Design review of a minibinder against an OmpR family response regulator

The target is a DNA-binding response regulator of the OmpR family from Sphingobacteriaceae, possibly a single domain of it.

Target sequence: MKRILVIEDDQDIADIVEYALTEKYMVQTQTDNNLILNSIENFTPDLIMLDNQLGQKNAPEIIKQIKSVDAYKNIPFVLFSGHHDIKRIAIEIDADAYLAKPFSLVDLYSCIDLVLTDCA

Starting binder sequence: SRLSREEKIEKALEIMREELGEEKSPEEEERLRRNVEKVARWVEEFGFEFVQRVLDIIEYRIKKLGKETKFSKEDVALMKLILKVYMRIEAEQQ

Structure prediction before any mutation:
């Protein structure tokens, strides 16, 4: 069963995304931006989902931090955001895919499965 | 004209208090407020259909599969009722 780490600082958003995903995947959420690398080390995710809006930090800073660790730099990631410029942001951070909020459960599952297949 | 998120939450709480009846303890009132705020947040981010589908999944796991979840059976039932109320409030602003 593939392992998905959801990086999201809003606990309510983290909760519903976790419950949407746990039907098909093993899921862990991380709501504290200072503990992201610890979560990656301990959970060993196959894919990272990253909210574009993470309180005081932004997605580019977090991805830069993750990719600075050689062991983690090839973990595929999917950006999710309500921002109308999500495509531009996804290109900027070299995301493997993006999901514009609001998205359906079918789109969520199809996106993740495609990225996991293409990056395997 | 259009209600803010906070105004929608307070209107939803008014409707929920009427529908649930009897005066509630401070603990019950706080639980209701937290669940209304949570559902409102979810709907703003993902829309009504997504939230409804996820709540149906959780309910199925609890009722049919006996799976442990973060939400009690009572909370899921409450959140589904809140979602219906919130949908009605949104429709009234169209």

All structures and binding effects described here come from computation, and none is an experimental finding.

The first step is V54I, in the binder's third helix, and its predicted outcome is a loss of binding. V54 sits against target I16, Y19 and A20. Isoleucine keeps those neighbors and also reaches L105, so the extra carbon adds contact without benefit, perhaps because valine already fills the space. The starting design remains the incumbent, the best design so far and the basis for the next step.

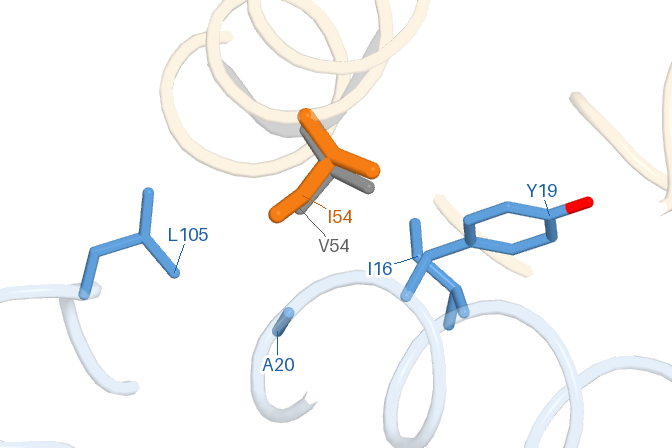
V54I is shown with target I16, Y19, A20 and L105, with the old side chain gray, the new one orange and target residues blue. Dashes in these pictures mark polar contacts in a single prediction; the text goes by what most predictions agree on, which may be fewer bonds.

Once E45Y and F46W are in place, the binder is predicted to bind more loosely. E45, in the second helix, touches target I13 and forms a salt bridge with K101. Tyrosine trades that bridge for hydrogen bonds to target E8, D51 and K101. In the following loop, tryptophan keeps the contacts of F46 with target I13, I16, V17, K101 and F103, and adds a hydrogen bond to the I13 backbone. Both new rings reach target F80. These richer contacts do not explain the loss, and the pair is dropped.

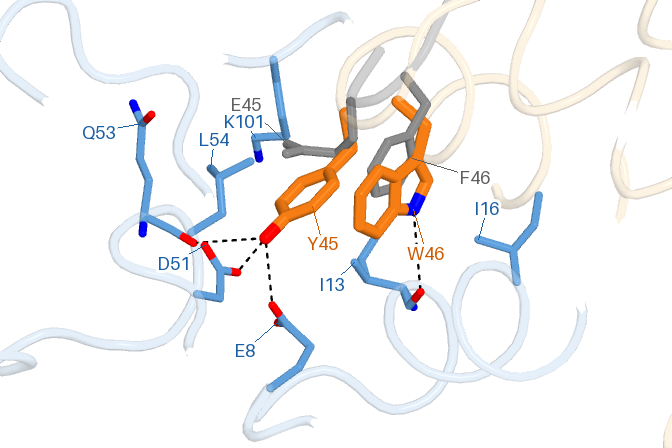
F46W and E45Y are shown with target E8, I13, I16, D51, Q53, L54 and K101.

Should F50I be made, the target is expected to be held more weakly. F50, in the third helix, spreads across target I16, A20, F103, S104 and L105. Isoleucine no longer reaches A20 or S104, which suggests that this largely hydrophobic patch needs the breadth of a ring. F50 stays.

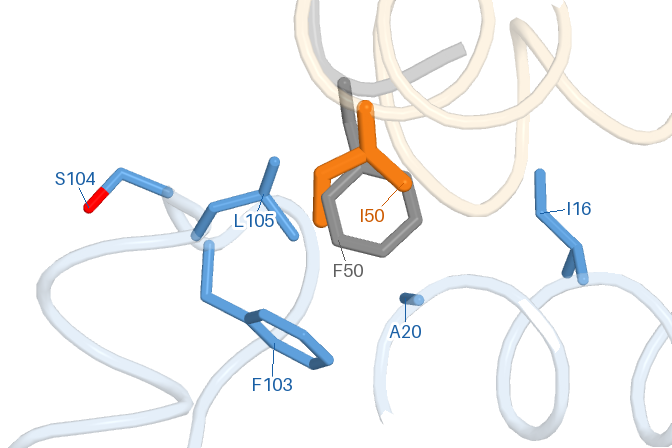
F50I is shown with target I16, A20, F103, S104 and L105.

After E45L and F71R, the binder likely binds more loosely in the model. Leucine keeps target I13 but cannot pair with K101. The loop residue F71 rests against target Y19, whereas arginine finds no stable partner, and nearby binder residues T69 and K70 lose a contact and a backbone hydrogen bond with Y19. Either replacement could be responsible, and neither is kept.

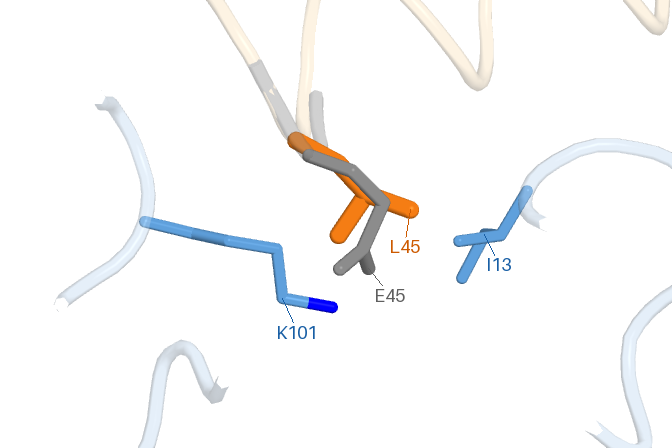
E45L is shown with target I13 and K101.

For the E45V variant, predicted affinity stays level with the incumbent's. Valine touches target I13 and K101 without a salt bridge. The charge at binder position 45 therefore seems dispensable, at least when a compact side chain takes over. The incumbent is unchanged.

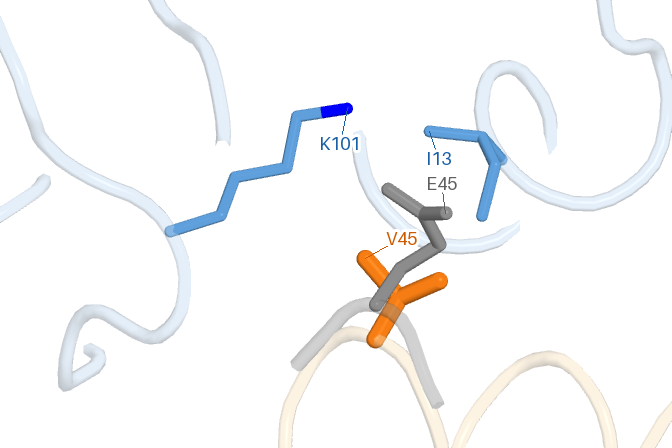
E45V is shown with target I13 and K101.

The outcome of I58Y with R61W, both in the third helix, is no real change in predicted binding. Tyrosine keeps the contact of I58 with target Y19 and adds T22. R61 only grazes target T22, while tryptophan lies against E23 and hydrogen-bonds to it. These gains may be offset elsewhere, since binder F46 loses target V17, and T69 and K70 again give up interactions with Y19. The pair is set aside.

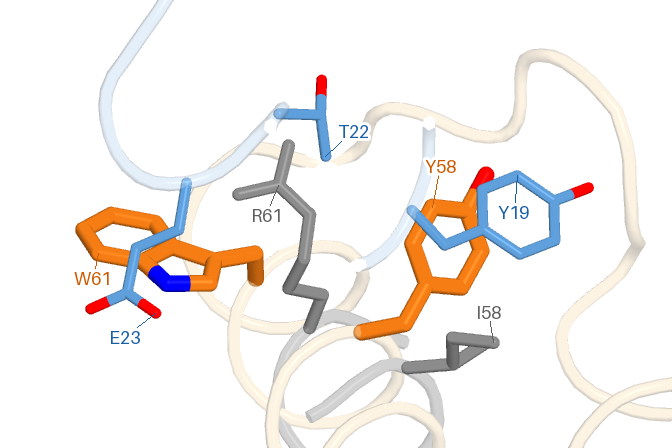
I58Y and R61W are shown with target Y19, T22 and E23.

Once W42D and F50M are introduced, the binder is predicted to bind far more loosely, and no reliable bound arrangement emerges. In the incumbent, W42 of the second helix covers target D12 and I16 and hydrogen-bonds to the D12 backbone. Aspartate would put a negative charge beside that acidic residue, while methionine would remove the ring at binder position 50. Both are plausible costs, but the new contacts are unknown. Both replacements are discarded.

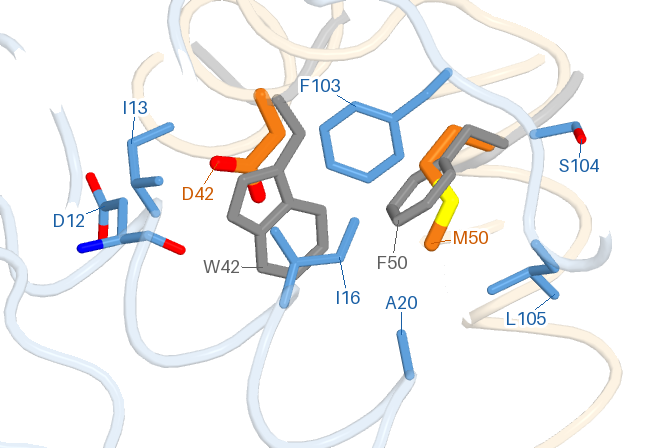
F50M and W42D are laid onto the earlier design's pose, with target D12, I13, I16, A20, F103, S104 and L105.

Should V54L be made, the target is expected to be held much more weakly. Leucine meets the same target residues as valine, I16, Y19 and A20. Elsewhere, binder K38 loses its salt bridge with target D12, V51 leaves I16 and T69 leaves Y19. Together with V54I, this suggests a tight site where extra bulk disturbs the seating of the binder. V54 stays.

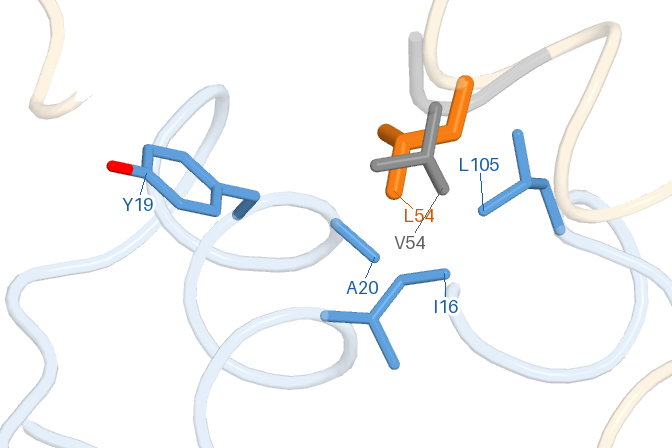
V54L is shown with target I16, Y19, A20 and L105.

After the charge reversals R41E and E45R in the second helix, the model suggests looser binding. R41 forms a salt bridge with target D10, whereas glutamate puts a like charge close to D10 and D12. Arginine at 45 swaps the bridge with target K101 for one with D51. Repulsion at 41 is a reasonable explanation, though it is not tested alone. The incumbent stands.

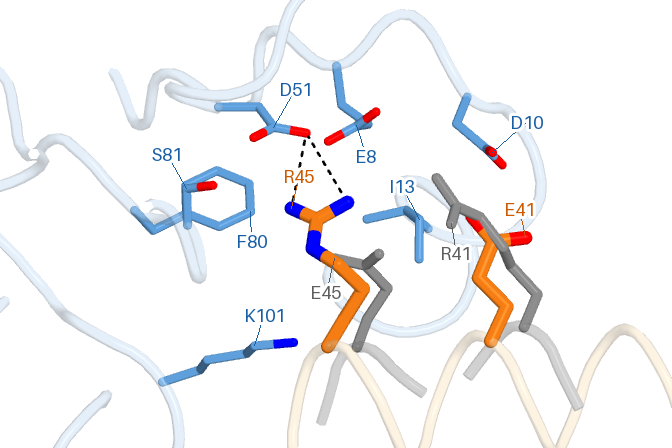
E45R and R41E are shown with target E8, D10, I13, D51, F80, S81 and K101.

For the W42F variant, predicted affinity rises. Phenylalanine gives up tryptophan's hydrogen bond to the target D12 backbone, keeps the contacts with D12 and I16, and adds I13. Binder R41 gains a salt bridge with target D12 and R61 reaches Y19, although F50 and V51 slip off I16. The smaller ring may fit this stretch of target helix better, and the hydrogen bond appears expendable. This variant becomes the incumbent.

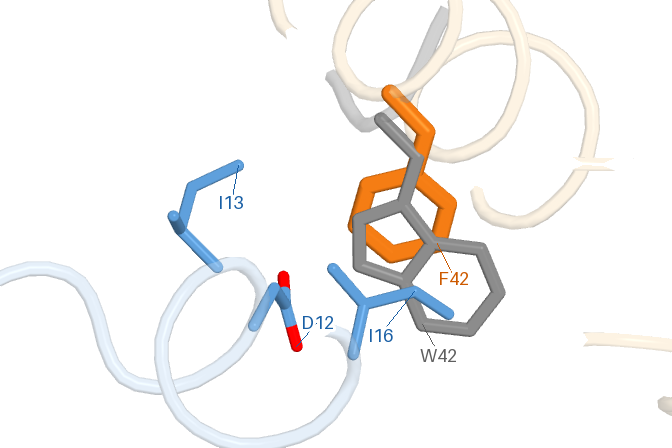
W42F is shown with target D12, I13 and I16.

The outcome of R53I with R61V, both in the third helix, is a predicted loss of binding. Isoleucine touches target L105 just as R53 does, so its hydrophobic side chain brings no new partner. Valine at 61 loses arginine's contact with target Y19, probably for lack of reach. That may be the cost, but the effects cannot be separated, and neither replacement is kept.

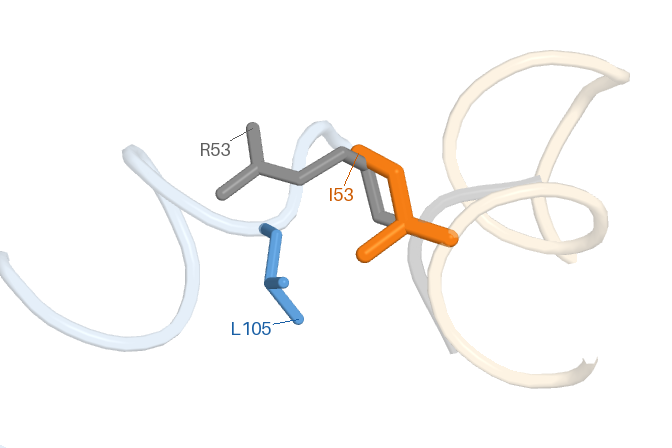
R53I is shown with target L105.

Once K38R and E45T are in place, the binder is predicted to bind as before. Arginine at 38, in the second helix, reproduces lysine's contact and salt bridge with target D12. Threonine at 45 keeps target I13 and gives up the bridge to K101, consistent with the tolerance seen for valine. The incumbent keeps its place.

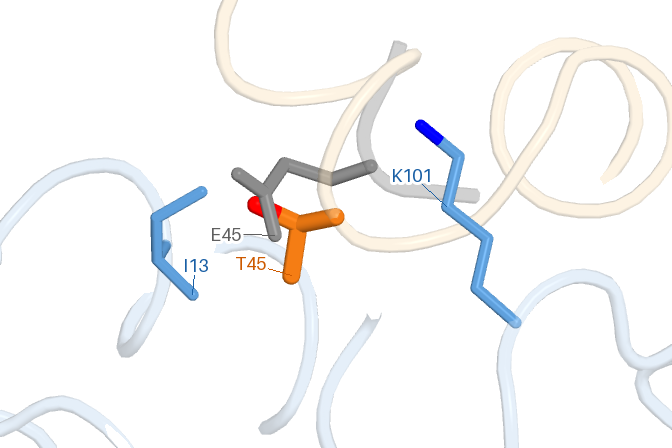
E45T is shown with target I13 and K101.

Should E45T be paired with R53E, the target is expected to be held more tightly. Threonine again loses the K101 bridge, and here touches target I13 and F80. Glutamate at 53 keeps arginine's contact with target L105 and adds a hydrogen bond to its backbone. Binder F46 also gains a backbone hydrogen bond with target F103, as does E44 with K101. The level result of the previous step hints that R53E matters, but it is never tried alone. Both replacements enter the incumbent.

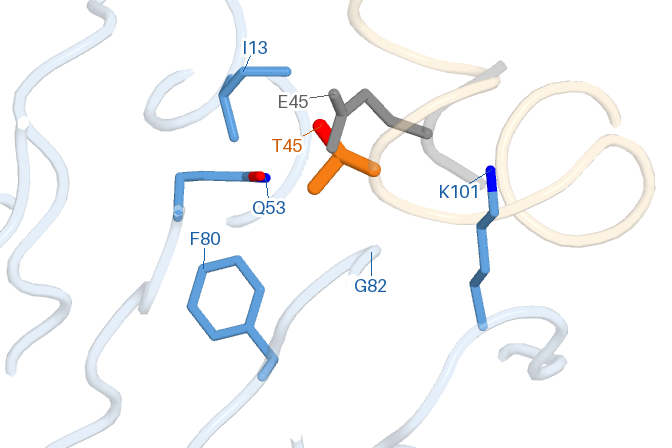
E45T is shown with target I13, Q53, F80, G82 and K101.

After I58Q, the binder likely binds more loosely in the model. Glutamine still touches target Y19, and binder T69 gains a hydrogen bond to it, but R61 leaves Y19 and K70 loses its salt bridge with target E18. A polar amide is probably a poorer partner for the tyrosine ring than a nonpolar or aromatic side chain. I58 stays.

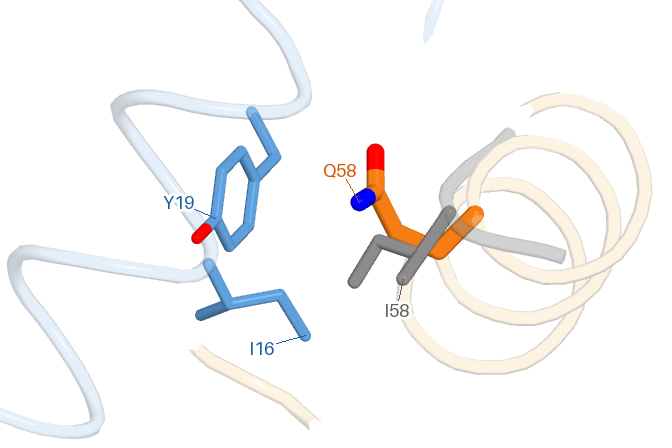
I58Q is shown with target I16 and Y19.

For the variant with E22L and G47T, both in binder loops, predicted affinity rises. Position 22 has no lasting contact with the target before or after. G47 only brushes target K101 and P102, whereas threonine settles against P102, F103 and S104 and forms a backbone hydrogen bond with F103. Binder T45 gains its own backbone bond to F103, while the E44 bond to K101 and the contacts with target F80 disappear. Closer pairing with this target loop is the likely benefit, though an indirect effect of E22L cannot be excluded. Both are carried forward.

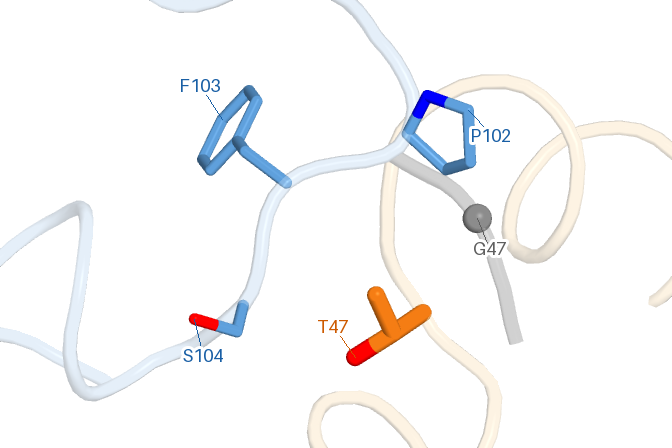
G47T is shown with target P102, F103 and S104.

The outcome of F50Q with T69Y is a large predicted loss of binding. F50 by now spans target I16, A20, F103, S104, L105 and L108. Glutamine retains only L105, with a hydrogen bond to its backbone, while tyrosine in the loop at 69 touches target Y19 as threonine does. Uncovering the hydrophobic patch is the probable cause, in line with F50I, though T69Y may contribute. The pair is dropped.

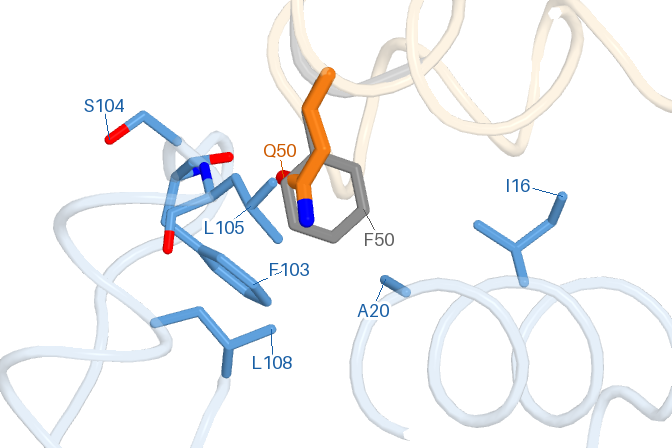
F50Q is shown with target I16, A20, F103, S104, L105 and L108.

Once F50I and E53D are made, the binder is predicted to bind far more loosely. Isoleucine keeps target F103, S104 and L105 but loses I16, A20 and L108. Aspartate, a carbon shorter than glutamate, hardly reaches L105, and binder T47 loses target P102. F50I is already unfavorable alone in the starting design, and the shorter acid may add to the cost. The incumbent stands.

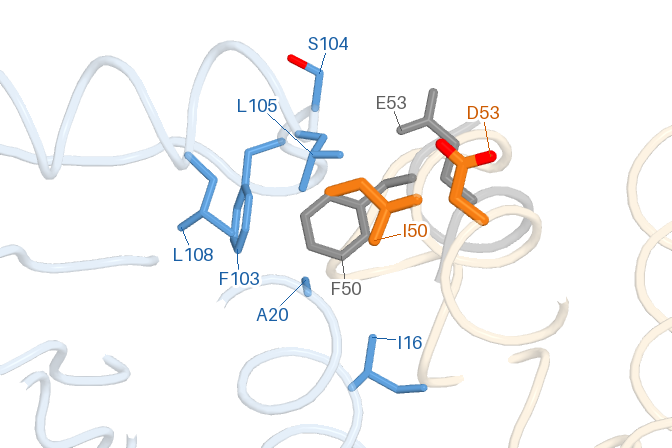
F50I and E53D are shown with target I16, A20, F103, S104, L105 and L108.

The best design overall carries E22L, W42F, E45T, G47T and R53E. It is predicted to bind far better than the starting design, and its interface is modelled with confidence.

Final binder sequence: SRLSREEKIEKALEIMREELGLEKSPEEEERLRRNVEKVARFVETFTFEFVQEVLDIIEYRIKKLGKETKFSKEDVALMKLILKVYMRIEAEQQ

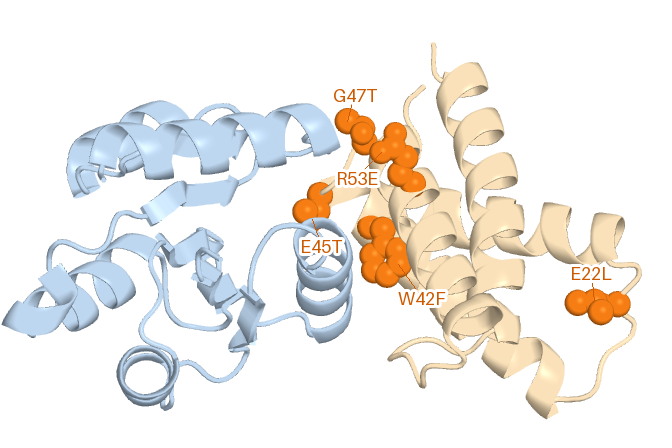
The final complex is shown with the target pale blue, the binder pale orange and the side chains that differ from the start as orange spheres.

Against this target, the predictions favor hydrophobic side chains of the right size over the surface formed by target I13, I16, V17, A20, F103, L105 and L108. On the binder, that means phenylalanine at 50, phenylalanine over tryptophan at 42, and valine at 54. F46 completes this core, though its only alternative is tried in a pair. Along the target loop from K101 to L105, the favored design has threonines at binder positions 45 and 47, both bonded through their backbones to target F103, and glutamate at 53 against L105. These gains come from paired replacements, so individual credit is uncertain.

At the edges, the predictions favor positive side chains at binder positions 38 and 41, facing target D10 and D12, and the best design retains K70 opposite target D15 and E18. Target Y19 is covered by binder I58, R61, T69 and F71, with isoleucine preferred over glutamine at 58. The predictions argue against shrinking F50 or making it polar, enlarging V54, and placing acids at binder positions 41 or 42. They also caution against choosing a design for its added contacts, since larger side chains that touch more of the target repeatedly bring no computed gain.